# Design review: a minibinder against a Micrococcaceae inhibitor I9 domain-containing protein

The binder covered a set of strands and adjoining loops on an inhibitor I9 domain-containing protein from Micrococcaceae, along with stretches near both ends of the target chain. Nothing was measured: all structures and effects on binding were computed.

Target sequence: MRGPKNDPSLRHPGPPAVGRGTIDGLILQVKKGSDRDEVDKKVARALEKFDVAAKPGLTMFDGSFVYSLEPGFKETRLDEVSEALEKLPEVTSVEPDSQARMQ

Starting binder, 85 residues: DPYRVNAPYAIEEIKEALADMEEAIAEGLEPEEIKEEAFDWLEGVIENVRAKRYRRALFKVLYAAKDLPLKEFMDALREIVRKSR

In silico complex, binder last:
């Protein structure tokens, strides 16, 4: 078998996707030395007003925290969600992390 | 339609690329060919990662490893996987 294939049609079925304009994942950059459990609790609390439950995911190789969201929220709310999370003292940035088909 | 990739899926694709490279080595394939094919695959995956800061971080590692021998190229990818938990 030669190396990995670059043809998407030859891959296993693609990952689950959300609808257009839906955010169901976030990556948070955090201050060095932040405690994952403490940040997770603060994130969950901050998202309550948006009726979004955040499931903690991977800590990425660069130290970022991944969250999956259920339900997702509409992309038009991304700025207000990001602003709420960026108010947390540990959080330095927020970005969307969805698998999606785009228009 | 364009397709976007999230960070967990990108990590799974790196794991799969590592497994494919190990298989190709066991088959006795040319190391530079193995690396080139894996690099091309992962470049495509990373290009579709939605999270911009994370995409740039992954590209930085991939391009820094591009000129390394196959073993060191694979070790750089193993480190990404190991640190992603």
């Amino acid at each position: 078998m030669r190396g990995p294939k670059n043809d998407p049609s030859l891959r296993h079925p693609g990952p689950p996707a959300v609808g257009r304009g839906t955010i169901d994942g976030l990556i948070l950059q955090v201050k060095k030395g932040s405690d994952r459990d403490e940040v997770d609790k603060k994130v969950a609390r901050a998202l309550e007003k948006f009726d979004v439950a955040a499931k903690p995911g991977l800590t990425m190789f660069d130290g970022s925290f991944v969250y999956s969201l259920e339900p997702g929220f509409k992309e038009t709310r991304l700025d207000e969600v990001s602003e709420a999370l960026e108010k947390l003292p540990e959080v330095t940035s927020v970005e969307p992390d969805s698998q999606a088909r785009m228009q | 339609d364009p397709y976007r990739v999230n960070a967990p899926y990108a990590i799974e694709e790196i794991k799969e690329a590592l497994a494919d490279m190990e298989e190709a080595i066991a088959e006795g394939l040319e190391p530079e060919e193995i690396k080139e094919e894996a690099f091309d695959w992962l470049e495509g995956v990373i290009e579709n990662v939605r999270a911009k800061r994370y995409r740039r971080a992954l590209f930085k590692v991939l391009y820094a490893a591009k000129d390394l021998p196959l073993k060191e190229f694979m070790d750089a990818l193993r480190e990404i996987v190991r640190k992603s938990r």

At the start, binder Ala7, Pro8, Ile11 and Tyr54 covered a nonpolar surface formed by target Ile27, Leu58, Met60, Phe61 and Val66. The binder's backbone made hydrogen bonds to target Thr59, Glu95, Asp97 and Ala100. Below, residues belong to the binder unless marked as the target's.

## 1. Positions 6, 20 and 84

Swapping asparagine 6 to glutamine, aspartate 20 to asparagine and serine 84 to arginine severely impaired predicted binding. Asn6 had rested on target Asp97, Ser98 and Gln99, while Asp20 had no steady partner. Ser84 had touched target Met60 and hydrogen-bonded to the backbone of target Phe61. Arginine may have been too large there, but the mutant could not be placed reliably.

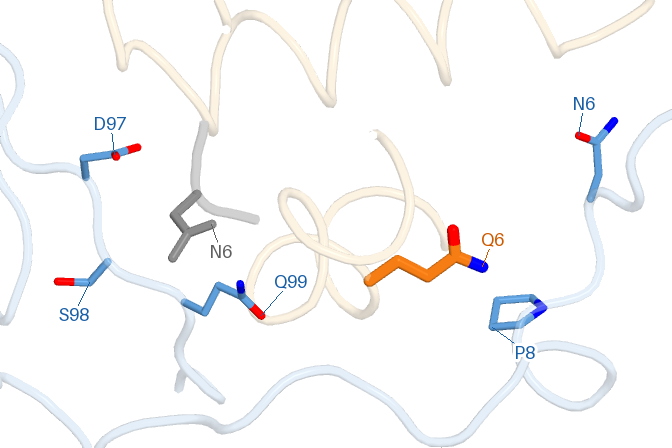
Asparagine 6 to glutamine, overlaid on the earlier pose near target Asp97, Ser98 and Gln99, with the old side chain gray, the new one orange and target residues blue. These views use one predicted model apiece and draw its polar contacts as dashes; the description keeps to bonds found in a majority of the models.

## 2. Positions 27, 37 and 84

The mutant with glutamate 27 to tyrosine, glutamate 37 to tryptophan and serine 84 to tyrosine was predicted to lose much of its affinity. Its binding mode was uncertain. Neither glutamate had engaged the target firmly, so suspicion again fell on a bulky replacement for Ser84.

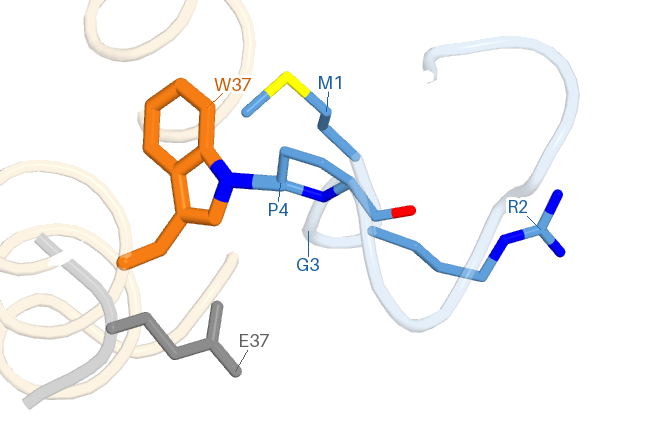
Glutamate 37 to tryptophan beside target Met1 through Pro4.

## 3. Positions 16, 27 and 29

With glutamate 16 to histidine, glutamate 27 to glutamine and leucine 29 to phenylalanine installed, the design was modelled as a far inferior binder. Position 16, in the first helix, lost its salt bridge to target Arg11. Gln27 made no steady contact, and Phe29 only grazed target Arg2. The lost charge pair may have mattered in this background.

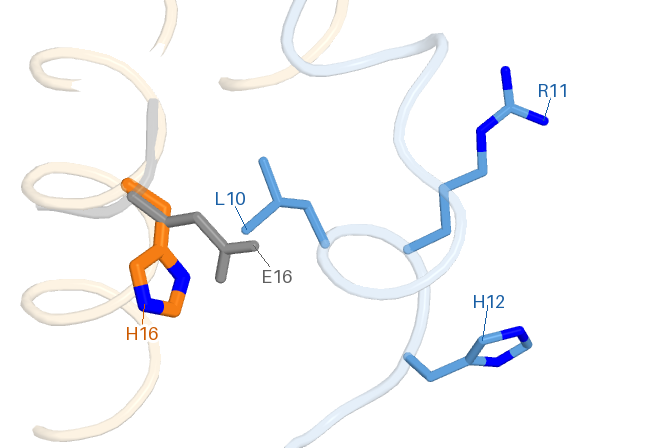
Glutamate 16 to histidine near target Leu10, Arg11 and His12.

## 4. Positions 3, 5 and 23

With tyrosine 3 to histidine, valine 5 to leucine and glutamate 23 to aspartate in place, predicted binding fell sharply. In the opening loop, position 3 lost faint contacts with target Pro15 and Arg101, while Leu5 gained a backbone hydrogen bond to target Gln99. Glu16 also bonded to target His12, and position 23 stayed unengaged. These contacts did not explain the fall.

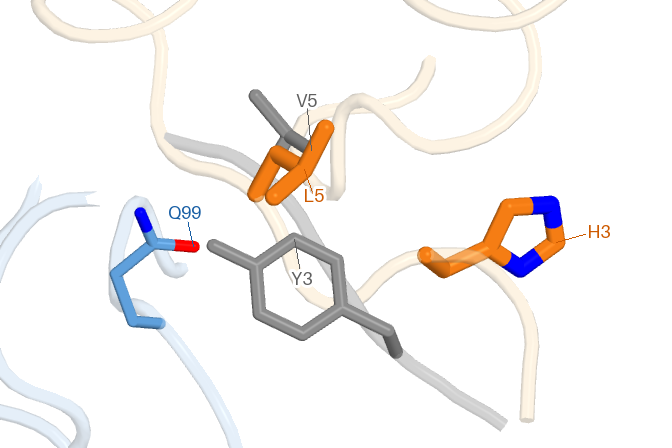
Tyrosine 3 to histidine and valine 5 to leucine near target Gln99, with the old binder overlaid on the new pose.

## 5. Positions 6, 41 and 44

Swapping asparagine 6 to threonine, tryptophan 41 to tyrosine and glycine 44 to histidine improved predicted binding. Thr6 still touched target Asp97 and Ser98, but no longer Gln99. In the second helix, Tyr41 kept target Arg11 and traded target Asn6 for Pro8, which His44 also brushed. Rings pack well against proline, which may have helped, although no swap was tested alone. All three were carried forward in the best design so far.

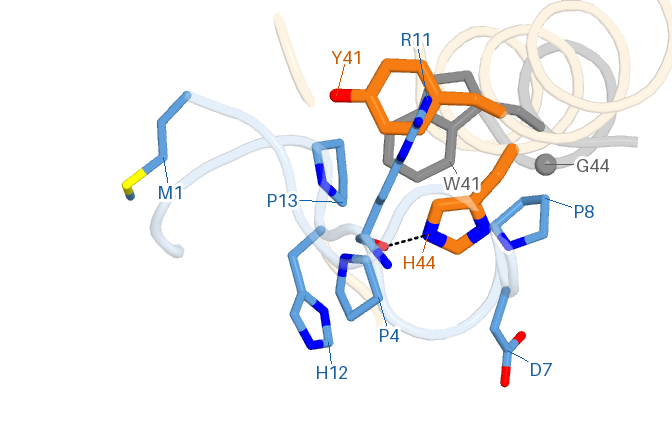
Tryptophan 41 to tyrosine and glycine 44 to histidine near target Pro8 and Arg11.

## 6. Positions 4, 13 and 52

The mutant with arginine 4 to methionine, glutamate 13 to alanine and lysine 52 to threonine was expected to roughly match the affinity of the best design so far. Met4 preserved the backbone bond to target Ala100 and the packing against target Ala100 and Met102. Thr52 kept its backbone bond to target Glu95 and added another hydrogen bond, though Arg53 stopped packing there. Position 13 had no steady contact to lose. Reliance on backbone bonds probably explained the tolerance, and the swaps were not retained.

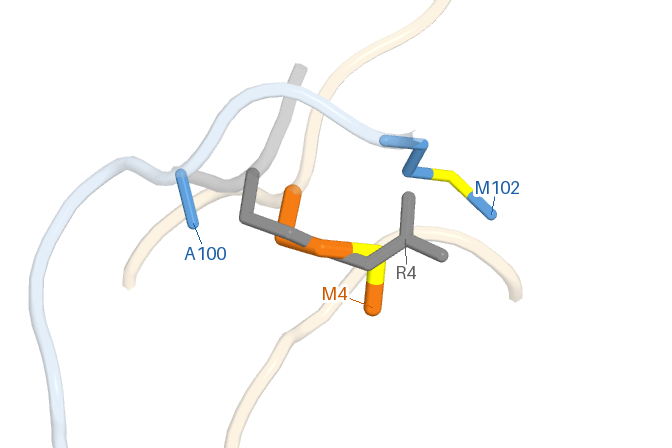
Arginine 4 to methionine beside target Ala100 and Met102.

## 7. Positions 5, 37 and 58

With valine 5 to alanine, glutamate 37 to methionine and leucine 58 to phenylalanine installed, the design was predicted to be an inferior binder. Position 5 remained marginal, and Met37 exchanged a salt bridge with target Arg2 for packing against target Met1. Phe58 still met target Phe61, but Val61 lost that contact and Tyr54 left target Asp62. Either the missing charge or crowding along the third helix could have been responsible.

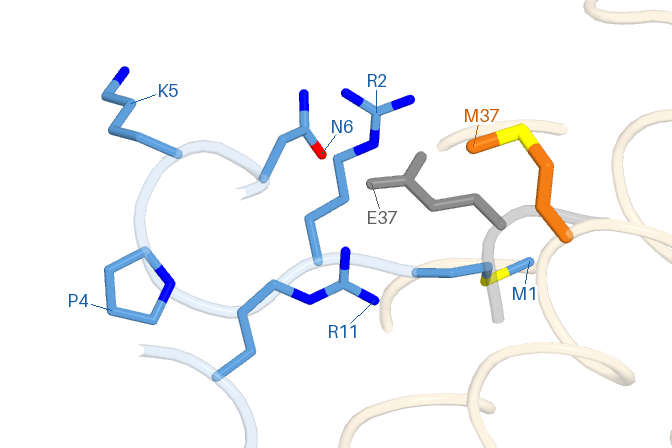
Glutamate 37 to methionine near target Met1, Arg2 and Lys5.

## 8. Positions 16, 41 and 85

With glutamate 16 to asparagine, tyrosine 41 to tryptophan and arginine 85 to valine in place, computed binding stayed about level. Glu16 had only leaned on target Arg2 in this background, so Asn16 gave up no salt bridge. Trp41 held target Pro8 and Arg11 and added His12, suggesting that either aromatic ring suited the site. Val85 kept the backbone bond to target Thr59. Mutant 5 remained the best design so far.

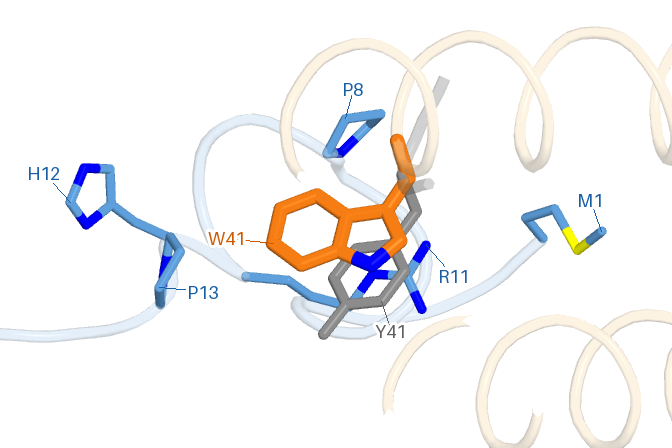
Tyrosine 41 to tryptophan near target Pro8, Arg11 and His12.

## 9. Positions 4, 7 and 54

Swapping arginine 4 to methionine, alanine 7 to asparagine and tyrosine 54 to asparagine greatly weakened predicted binding. No dependable complex emerged. Ala7 had sat against target Met60, and Tyr54 had spanned target Ile27, Met60, Phe61 and Asp62. Since mutant 6 tolerated Met4, the polar amides on this largely hydrophobic patch were the likelier cause.

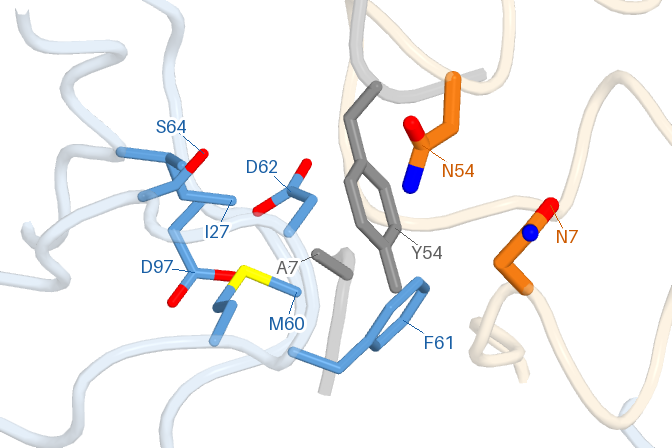
Tyrosine 54 to asparagine and alanine 7 to asparagine near target Ile27, Met60, Phe61 and Asp97.

## 10. Positions 9, 13 and 40

The mutant with tyrosine 9 to isoleucine, glutamate 13 to aspartate and aspartate 40 to glutamate lost a great deal of predicted affinity. Tyr9 had skimmed target His12, whereas Ile9 met target Met60, and binder Pro8 came off target Leu58. Neither acidic position made steady contact before or after. The first helix may have been seated less favorably.

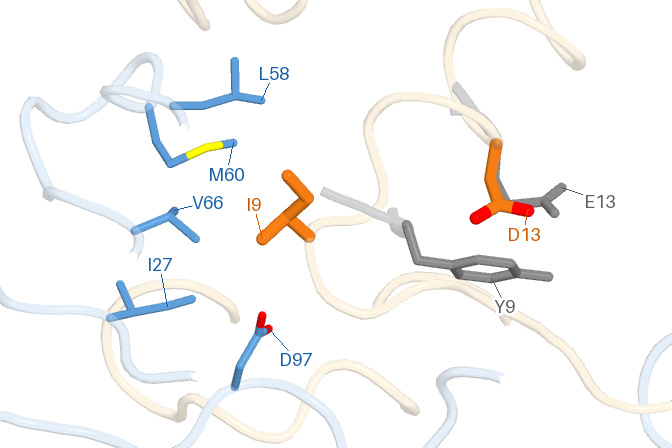
Tyrosine 9 to isoleucine and glutamate 13 to aspartate with target Leu58, Met60 and Val66, the old binder overlaid on the new pose.

## 11. Positions 3, 7 and 41

With tyrosine 3 to methionine, alanine 7 to arginine and tyrosine 41 to glutamine installed, the design was expected to be a much poorer binder. It had no trustworthy placement. The swaps removed rings from target Pro15 and from target Pro8 and Arg11, and put a long, charged side chain where alanine had met target Met60. Any of these could have hurt.

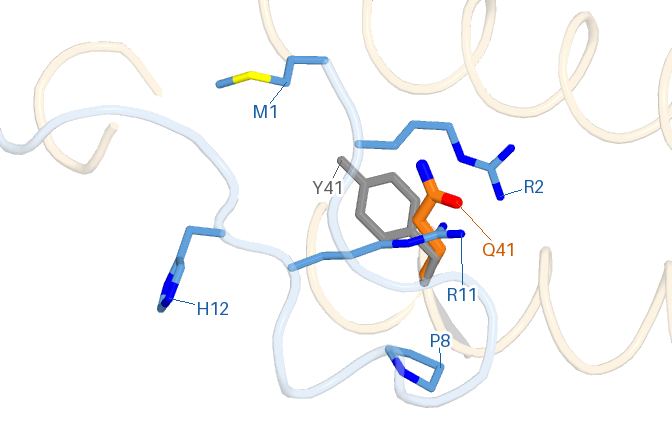
Tyrosine 41 to glutamine, overlaid on the earlier pose near target Pro8 and Arg11.

## 12. Positions 8, 40 and 57

With proline 8 to asparagine, aspartate 40 to tyrosine and alanine 57 to phenylalanine in place, modelled binding fell steeply. Binder Pro8 had covered target Leu58 and Val66, Ala57 had adjoined target Asp62, and Asp40 had no steady partner. Lost nonpolar packing or excess bulk at position 57 was plausible, but the new complex was too uncertain to tell.

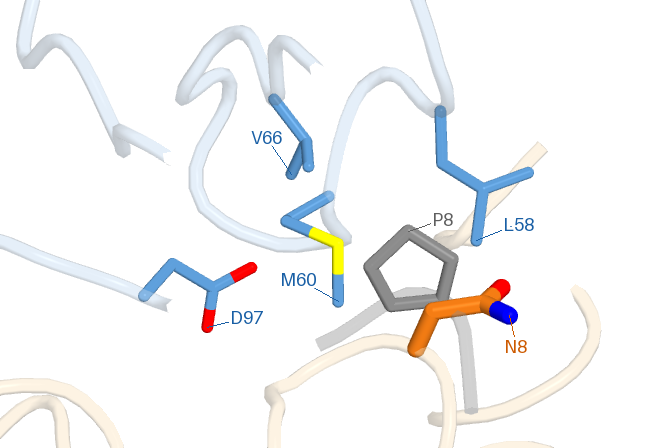
Proline 8 to asparagine near target Leu58, Met60 and Val66.

## 13. Positions 20, 84 and 85

Swapping aspartate 20 to tryptophan, serine 84 to histidine and arginine 85 to serine strongly impaired computed binding. Trp20 spread over target Met1 through Pro4 but gave up a salt bridge to target Arg2. Ser85 kept its backbone bond. His84 still touched target Met60 but lost the hydrogen bond to target Phe61, which binder Val61 also left. Extra contact at the target's terminus apparently could not offset these losses.

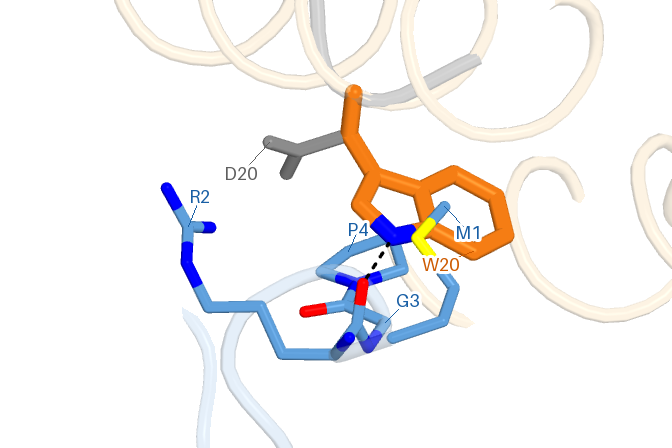
Aspartate 20 to tryptophan beside target Met1 through Pro4, with the old binder overlaid on the new pose.

## 14. Positions 13, 53 and 85

The mutant with glutamate 13 to histidine, arginine 53 to lysine and arginine 85 to leucine was predicted to have far lower affinity. Yet His13 gained contact with target Pro8, Lys53 kept target Glu95 while adding Gln29 and Ser93, and Leu85 retained the backbone bond to target Thr59. The contacts left this result unexplained.

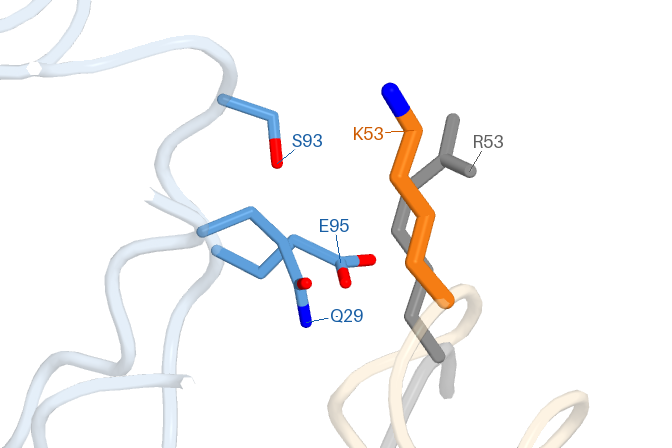
Arginine 53 to lysine near target Gln29, Ser93 and Glu95.

## 15. Positions 4, 16 and 51

With arginine 4 to tryptophan, glutamate 16 to aspartate and alanine 51 to lysine installed, the design was computed to be a far weaker binder. Its position on the target was unresolved. Arg4, on target Ala100 and Met102, and Glu16, on target Arg2, had been replaced without apparent cost in mutants 6 and 8. Ala51 had nestled against target Glu95, so lysine may have crowded that loop despite its complementary charge, though the other swaps remained suspects.

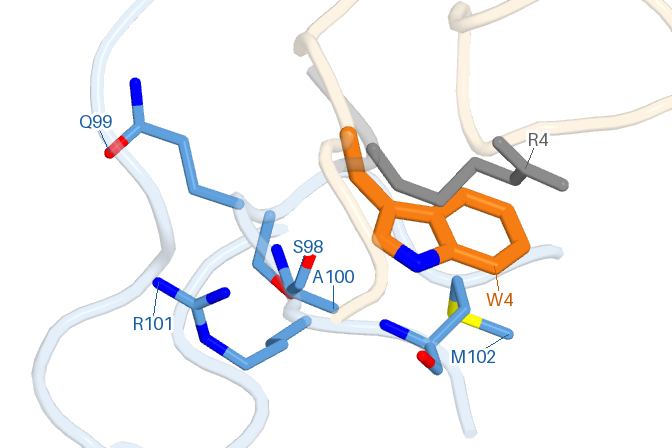
Arginine 4 to tryptophan, overlaid on the earlier pose near target Ser98 through Met102.

## 16. Positions 11, 41 and 53

With isoleucine 11 to leucine, tyrosine 41 to tryptophan and arginine 53 to leucine in place, predicted binding rose. Leu11 stayed on target Met60, and Trp41 on target Pro8 and Arg11. Leu53 kept the backbone bond to target Glu95 while its packing moved to target Gln29, and Tyr3 gained target Gln99. Trp41 had brought no evident gain in mutant 8, so the leucines may have fitted better, though neither was isolated. All three swaps were kept.

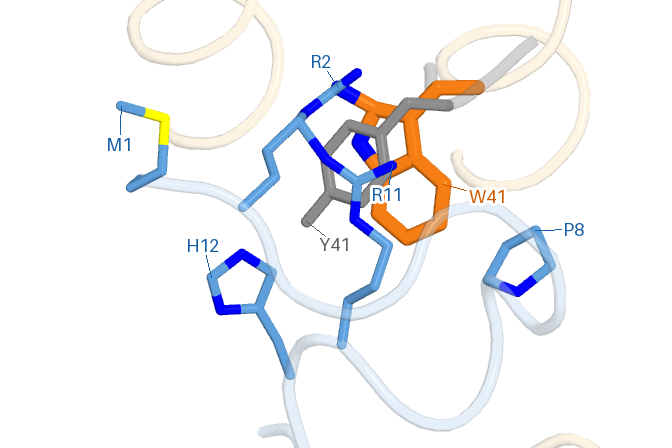
Tyrosine 41 to tryptophan with target Arg2, Pro8, Arg11 and His12.

## What the target wanted

Mutant 16 was the best design overall, with predicted binding far better than the start. Its net swaps were asparagine 6 to threonine, isoleucine 11 to leucine, glycine 44 to histidine and arginine 53 to leucine.

Final binder: DPYRVTAPYALEEIKEALADMEEAIAEGLEPEEIKEEAFDWLEHVIENVRAKLYRRALFKVLYAAKDLPLKEFMDALREIVRKSR

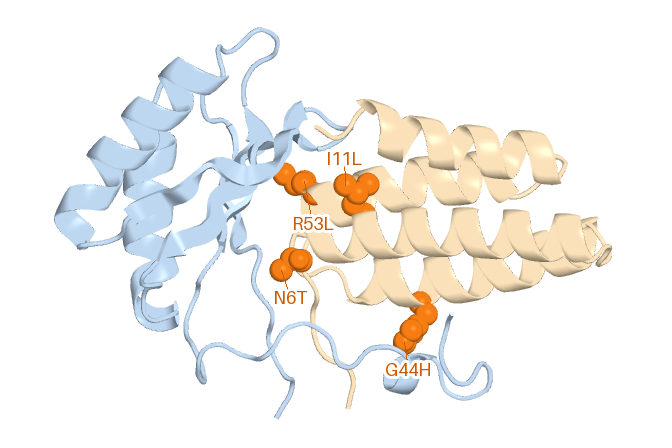
The final complex, with the target pale blue, the binder pale orange and side chains that differ from the start as orange spheres.

The predictions favored close nonpolar cover of target Ile27, Leu58, Met60, Phe61 and Val66. This came from compact Ala7, Pro8 and Ala57, aliphatic Leu11, Leu58, Val61 and Ile80, and aromatic Tyr54. They also favored a small hydrogen-bonding serine at 84, an aromatic ring at 41 against target Pro8 and Arg11, and the combination of Thr6, His44 and Leu53. Positions 4, 52 and 85 bonded through their backbones and accepted some side-chain changes.

Mutants with larger residues at 7, 51, 57, 58 or 84, or amides at 8, 41 or 54, were all predicted to bind worse, and extra packing at the target's amino terminus did not ensure a gain. Because every mutant combined three swaps, each of these preferences remained an inference.